# Reading a nanobody interface with acylphosphatase

The target is a bacterial acylphosphatase: MDKQCHQFMVAGHVQGVGFRYHTAHQGLKLGLTGYAKNLPSGEVEVVACGGLAELDQLHAWLQIGPKTARITKVTRSVSLPRQRYVGFAIL

The starting binder is a nanobody (VHH): QLQLQESGPGLVKPSETLSLTCTVSGGYSSDYIYFYGWIRQPPGKGLEWIGHIKQGGVTLYNPSLENRVTISVDTSKNQFSLKLSSVTAADTAVYYCARTEVSRDSGEVRSYRGQGTLVTVSS

Backbone model:
Amino acid sequence: MDKQCHQFMVAGHVQGVGFRYHTAHQGLKLGLTGYAKNLPSGEVEVVACGGLAELDQLHAWLQIGPKTARITKVTRSVSLPRQRYVGFAIL
Amino acid sequence: QLQLQESGPGLVKPSETLSLTCTVSGGYSSDYIYFYGWIRQPPGKGLEWIGHIKQGGVTLYNPSLENRVTISVDTSKNQFSLKLSSVTAADTAVYYCARTEVSRDSGEVRSYRGQGTLVTVSS
Repeated sequence: MDKQCHQFMVAGHVQGVGFRYHTAHQGLKLGLTGYAKNLPSGEVEVVACGGLAELDQLHAWLQIGPKTARITKVTRSVSLPRQRYVGFAIL
Repeated sequence: QLQLQESGPGLVKPSETLSLTCTVSGGYSSDYIYFYGWIRQPPGKGLEWIGHIKQGGVTLYNPSLENRVTISVDTSKNQFSLKLSSVTAADTAVYYCARTEVSRDSGEVRSYRGQGTLVTVSS
């Protein structure tokens, strides 16, 4: 099973606008596990684990996000998680 | 019906540049944003994300490879490419190209992957 975890850093108007909720919904719909976490910088850190095709799809969706958010930048890197995630948490 | 096909040399000498092309046949719509990417699988190992180029030219690479990787797109030929410089035996892998698409309006996503091509780095 080729499961991996990737980290996405999402910048823009992404806190206080439902972004983490919609991101978690997308992640669960794609069968991914992980979390979406508000950072003090104003960014949202998204860690998602699953198949590369589903990670690609989440990455593409993050470019658009929910209509209530404004996405200005999404970065992506490989994440080496130290724990197994269950579900897709909002943090 | 979308199809992706990898092409390029199957054998590359150490220290040289690995170069692959992906030819995309199928539909294209301005309603979508497209991402053109590469992944690889070394023998006996899991898949490794290499990077992608977003429609419009913005690239994003796996940090472990970013000093050696270039991904480019030629929309006039419906092709995108991978160049990986200074290869070693560790770069021997099956290489897959991929296209991911997201609707500008709905956020609907789809992804497609080629069948893969083996590249061996050997003297």

Numbering runs sequentially along each chain, without an antibody scheme. All structures and binding outcomes here come from computation, not measurement.

The site centers on a target helix carrying L52, Q57, H59, A60, W61, Q63 and I64. In the binder's CDR3 loop, T100, V102, V109 and S111 together cover target Q57, A60, W61 and I64. CDR1's F35 rests on target A60 and Q63, while CDR2's H52 and L60 meet target H59 and the strand around R76. The binder's framework adds contacts with target Q4, H6, L52, R76 and S77.

Each variant is made from, and compared with, the best design so far, called the incumbent.

## CDR3 along the helix

What happens with V to A at position 102 and S to R at position 111? Binder V102 lies against target A60 and I64, and binder S111 against target Q57.

The variant ranks far lower than the start and has no reliable pose. Alanine may cover too little of the nonpolar patch, or arginine may crowd the helix, but their effects cannot be separated.

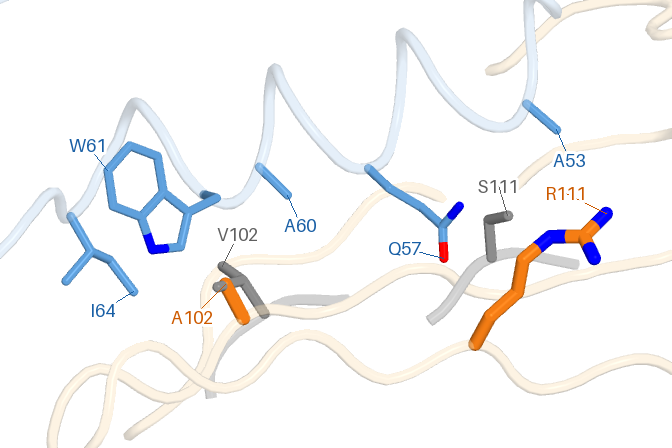
V to A at position 102 and S to R at position 111, with old side chains gray, new ones orange, and target residues including Q57, A60 and I64 blue. In every panel, a dashed line is a polar contact in that particular model; the text follows the consensus of the predictions, so the two can differ.

How do V to M at position 102 and S to N at position 111 fare? They replace the same contacts with target A60, I64 and Q57.

This pair scores far below the start, and its placement is uncertain. Methionine is still nonpolar and asparagine still polar, so matching polarity is apparently not enough at one or both positions.

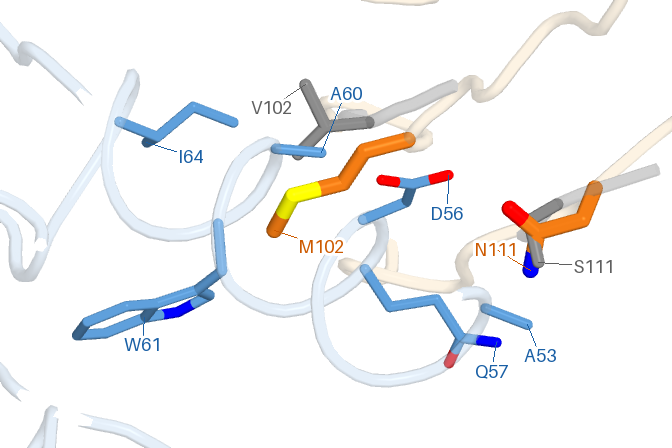
V to M at position 102 and S to N at position 111, beside target Q57, A60 and I64.

What follows from R to L at position 104, D to G at position 105 and V to Y at position 109? Binder R104 and D105 only graze target I64 and K67, respectively, whereas binder V109 nestles against target Q57, A60 and W61.

The combination is predicted to be strongly deleterious, with no dependable pose. A tyrosine ring may not fit where valine sits, although the other mutations could contribute.

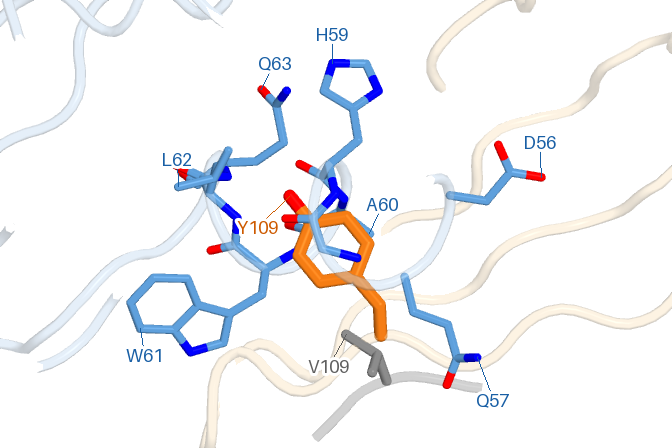
V to Y at position 109, laid onto the earlier pose near target Q57, A60 and W61.

What does D to V at position 105 do alone? The binder's aspartate only brushes target K67.

The mutation is predicted to be neutral, and the start remains the incumbent. Valine makes no consistent target contact, suggesting that a negative charge is dispensable here.

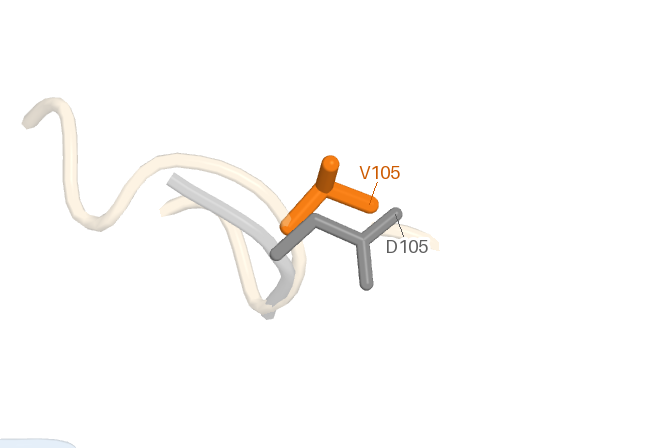
D to V at position 105, with no target residue close enough to draw.

## CDR2 and CDR3 together

Where do H to N at position 52, T to Y at position 100 and V to S at position 109 leave the design? Binder H52 contacts target H59, binder T100 meets target Q57, and binder V109 covers target Q57, A60 and W61.

The variant ranks lower and cannot be placed with confidence. Added bulk at position 100 or lost nonpolar surface at 109 could be responsible, but no mutation is isolated.

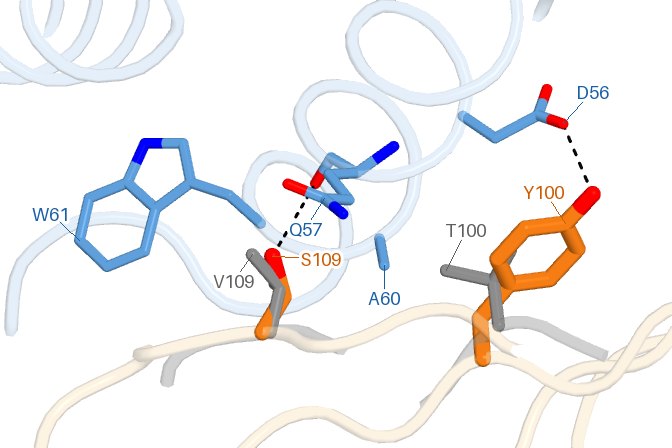
T to Y at position 100 and V to S at position 109, with target D56, Q57, A60 and W61.

What about K to L at position 54 with V to L at position 109? Binder K54 scarcely reaches target Q63, while binder V109 sits on target Q57, A60 and W61.

The pair scores far below the incumbent, without a trustworthy pose. Leucine is longer than valine and branches farther from the backbone, which may spoil the fit at 109. Losing the lysine may also matter.

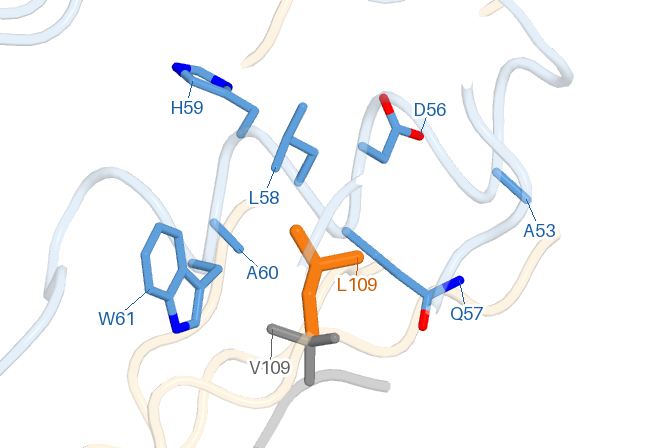
V to L at position 109, overlaid on the earlier pose beside target Q57, A60 and W61.

## The middle of CDR3 and its flanks

How does D to S at position 105 compare? The binder's aspartate sits at the fringe of the site, just reaching target K67.

This variant scores above the start and becomes the incumbent. Serine also only grazes target K67, and binder L60 loses its contact with target T75. These contacts do not explain the gain, and charge removal alone seems insufficient because valine is neutral in effect here.

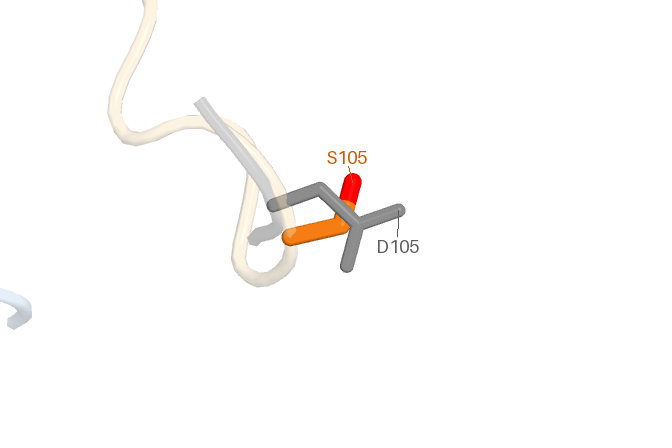
D to S at position 105, with no target residue within drawing distance.

With S105 carried forward, what does S to Y at position 103 do? Binder S103 has only a glancing contact with target I64.

The mutation is predicted to be deleterious. Tyrosine still only skims target I64, while binder W49 and T100 lose the incumbent's contacts with target V78 and D56, respectively. The ring seems to add no useful packing, though the cause of the drop is unclear.

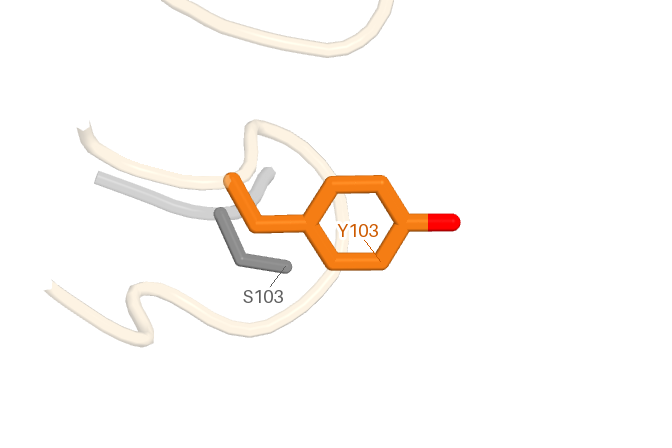
S to Y at position 103, with no target residue near enough to show.

What comes of V to Q at position 109 and R to S at position 110? Binder V109 presses against target Q57, A60 and W61, while binder R110 just brushes that glutamine.

The variant ranks far lower, and its pose is unresolved. A polar amide may suit the alanine and tryptophan surface poorly, although the arginine's removal could share the blame.

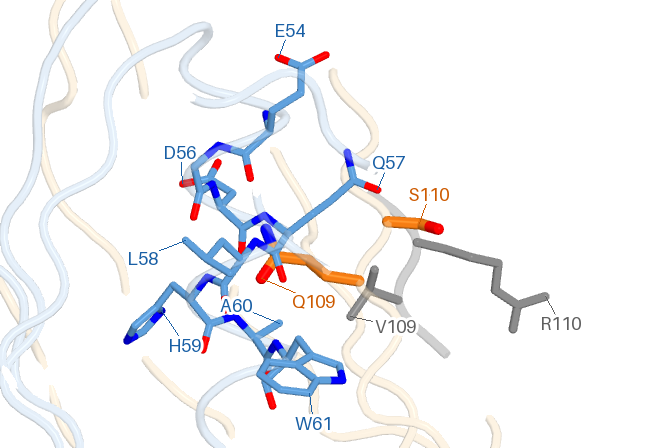
V to Q at position 109 and R to S at position 110, laid onto the earlier pose near target Q57, A60 and W61.

How does the design respond to T to Q at position 100, S to W at position 105 and G to I at position 107? Binder T100 rests on target D56 and Q57. Binder S105 lightly touches target K67, as binder G107 does target W61 and I64.

It scores far below the incumbent, with no reliable placement. Glutamine may crowd the helix, or isoleucine may prevent a loop shape that glycine allows.

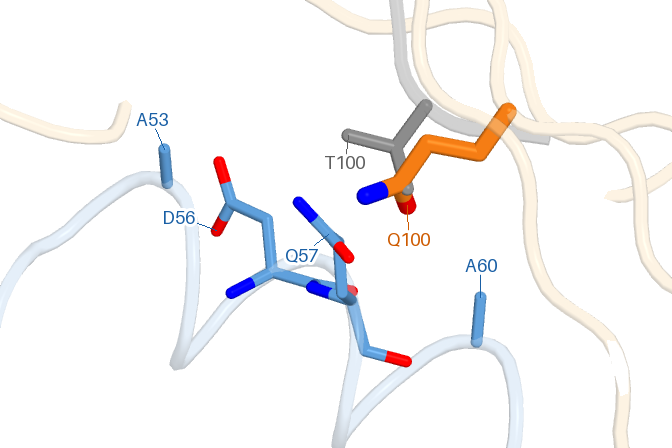
T to Q at position 100, with target A53, D56, Q57 and A60.

What is the effect of T to V at position 100, R to S at position 104 and S to R at position 111? Binder T100 meets target D56 and Q57, binder S111 shares that glutamine, and binder R104 grazes target I64.

The set is predicted to be strongly deleterious, and its contacts cannot be read with confidence. Two small hydroxyl-bearing side chains disappear beside target Q57, a plausible but unproven cause.

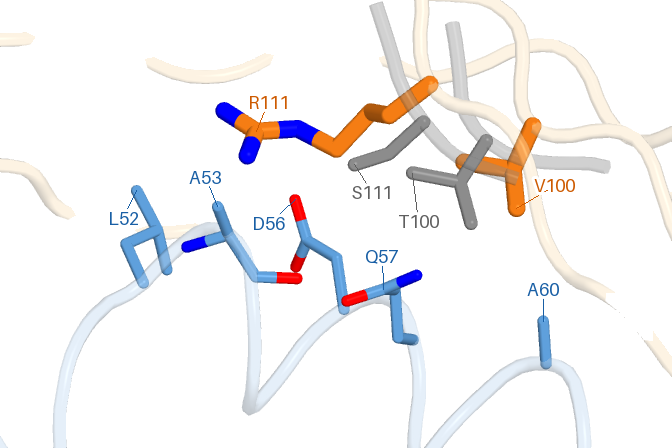
T to V at position 100 and S to R at position 111, near target A53, D56 and Q57.

Do K to S at position 54, R to L at position 104 and R to H at position 110 change the ranking? The original residues make only marginal contact with target Q63, I64 and Q57, respectively.

The variant ranks far lower and lacks a dependable pose. Such light contacts do not explain the drop. Reduced positive charge or an altered loop shape might.

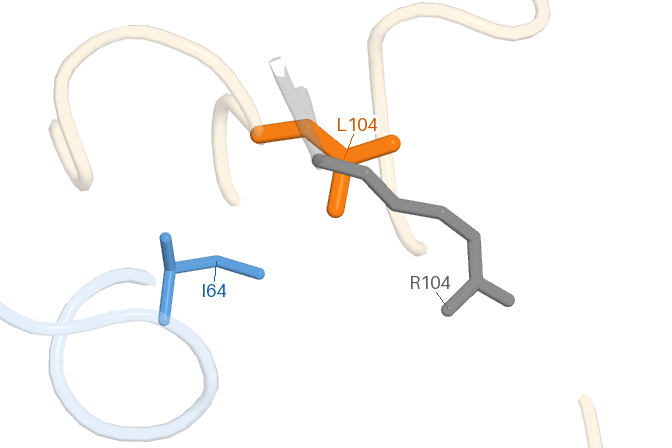
R to L at position 104, overlaid on the earlier pose beside target I64.

Where do S to D at position 103, R to Y at position 104 and V to M at position 109 rank? Binder S103 and R104 skim target I64, and binder V109 lies on target Q57, A60 and W61.

Together they score far below the incumbent, with an uncertain pose. This fits a preference for compact valine at 109, though the accompanying mutations prevent a firm conclusion.

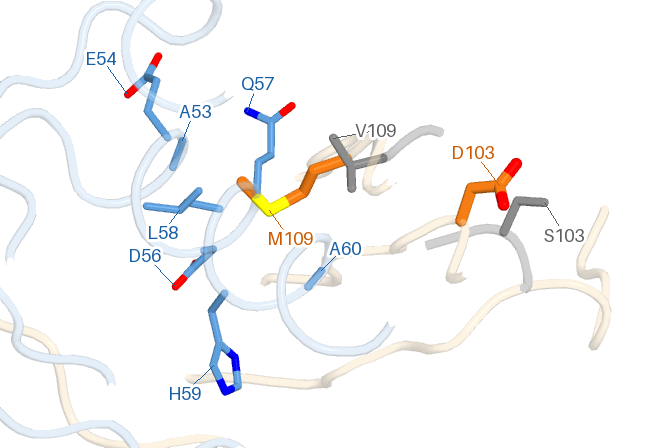
S to D at position 103 and V to M at position 109, laid onto the earlier pose near target D56, Q57 and A60.

What about T to K at position 100 and S to V at position 111? Both original residues contact target Q57, and the threonine also meets target D56.

The pair is predicted to be strongly deleterious, and no credible pose emerges. Lysine could in principle pair with the aspartate, but its length, or the loss of serine's hydroxyl, may outweigh any attraction.

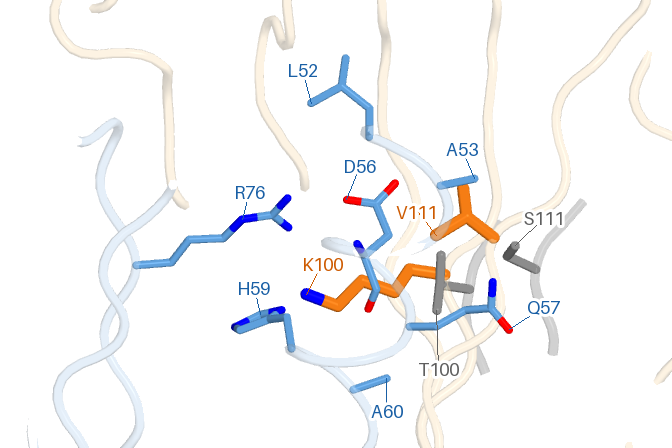
T to K at position 100 and S to V at position 111, overlaid on the earlier pose beside target D56 and Q57.

## The loops around target H59, W61 and Q63

What happens with H to N at position 52 and L to N at position 60? In the incumbent, binder H52 only brushes target H59 and R76, and binder L60 leans on that arginine.

The variant ranks far higher and becomes the incumbent. Binder N52 hydrogen-bonds to target H59, while binder N60 rests against that histidine and hydrogen-bonds to target Q63. Binder I33, P63 and T100 gain contacts with target I64, S77 and A60, respectively, while binder F35, W49 and T100 lose those with target H59, V78 and D56. Small amides, which both donate and accept hydrogen bonds, probably suit this polar patch, but the credit belongs to the pair.

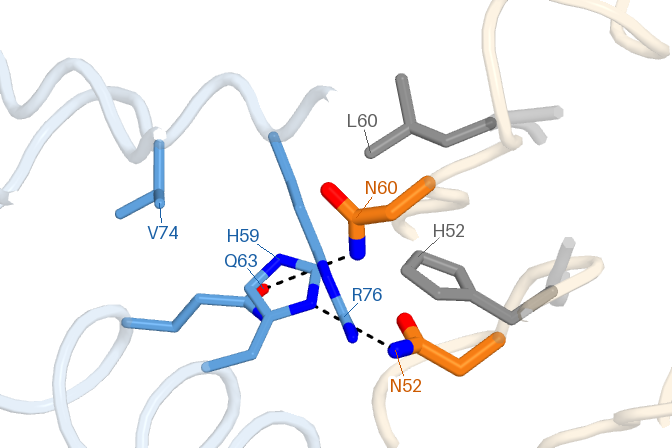
H to N at position 52 and L to N at position 60, with target H59, Q63, V74 and R76.

How do N to Y at position 60, V to L at position 102 and S to W at position 105 fare? Binder N60 engages target H59 and Q63, binder V102 covers target A60, W61 and I64, and binder S105 grazes target K67.

The combination is predicted to be neutral, so the incumbent stays. Tyrosine keeps both interactions and also reaches target R76. Leucine retains target A60 and I64, and tryptophan finds no steady partner. Binder N52 and K54 gain hydrogen bonds to target R76 and Q63, respectively, while binder T100 loses target A60. Gains and losses may cancel.

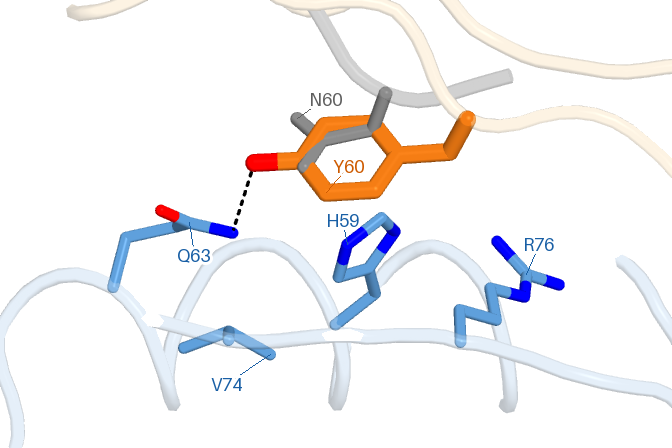
N to Y at position 60, with target H59, Q63, V74 and R76.

What results from I to V at position 33, N to H at position 52 and S to D at position 105? Binder I33 sits on target I64, binder N52 hydrogen-bonds to target H59, and binder S105 just reaches target K67.

The set is predicted to be beneficial, and all three mutations carry forward. Valine keeps target I64, aspartate stays peripheral, and histidine lies against target H59 while hydrogen-bonding to target Q63. Binder L47 regains target L52, and binder P63 loses target S77. Histidine may fit better alongside binder N60 than alongside leucine, though its contribution is not isolated.

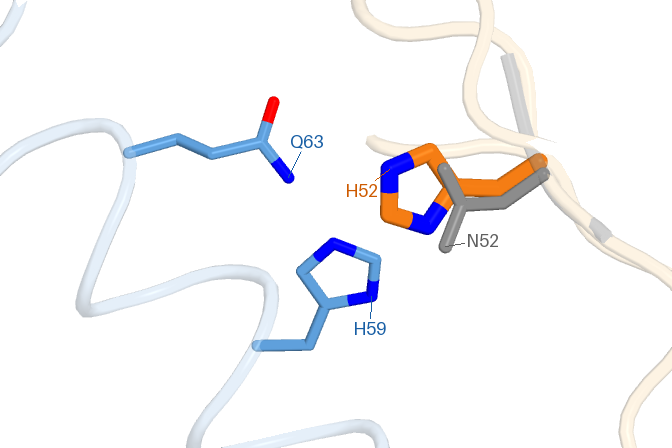
N to H at position 52, beside target H59 and Q63.

What does V to Y at position 109 do on its own? Binder V109 now rests against target Q57 and W61.

The variant scores far below the incumbent and has no reliable pose. Here the loss belongs to a single mutation, probably because the ring is too large for the space against the helix.

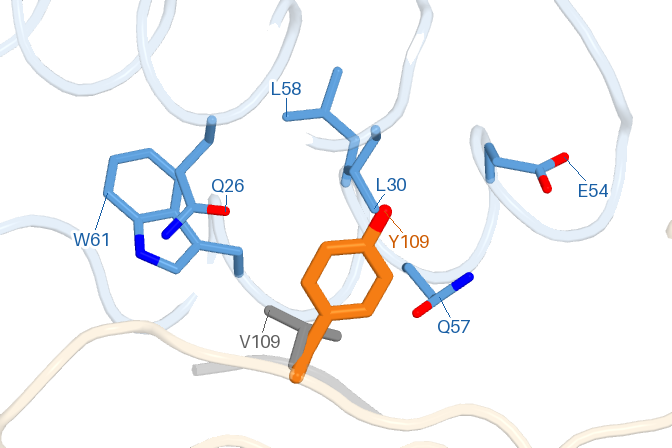
V to Y at position 109, laid onto the earlier pose near target Q26, Q57 and W61.

## The whole interface

The best design overall is: QLQLQESGPGLVKPSETLSLTCTVSGGYSSDYVYFYGWIRQPPGKGLEWIGHIKQGGVTNYNPSLENRVTISVDTSKNQFSLKLSSVTAADTAVYYCARTEVSRDSGEVRSYRGQGTLVTVSS

It ranks far higher than the start, and its predicted interface is confident. With positions 52 and 105 back at their starting residues, it differs only by I to V at position 33 and L to N at position 60.

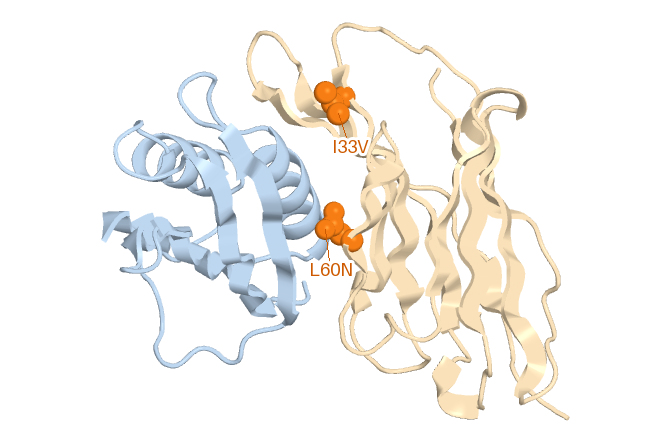
The whole final complex, with the target pale blue, the binder pale orange and the side chains that differ from the start as orange spheres.

Facing target H59 and Q63, the predictions favor side chains that both pack and hydrogen-bond, as binder H52 and N60 do. Over target A60, W61 and I64, they favor nonpolar cover from binder V33, F35, V102 and V109. Beside target Q57, they favor keeping the binder's small T100 and S111, although neither is mutated alone.

The binder's framework extends the interface. Its I39, L47 and W49 gather on target L52, and the tryptophan also reaches target H6, H59 and R76. Backbone hydrogen bonds link binder L47 to target D2 and Q4, and binder G107 to target Q26.

The clearest thing to avoid is tyrosine at binder position 109, and every variant that replaces this valine ranks lower. The predictions also disfavor tyrosine at 103, combinations with long side chains at 100 or 111, and removing binder K54, R104 and R110 together. Position 105 is more permissive. Overall, they favor a compact CDR3 surface against the helix, with polar CDR2 partners for target H59 and Q63.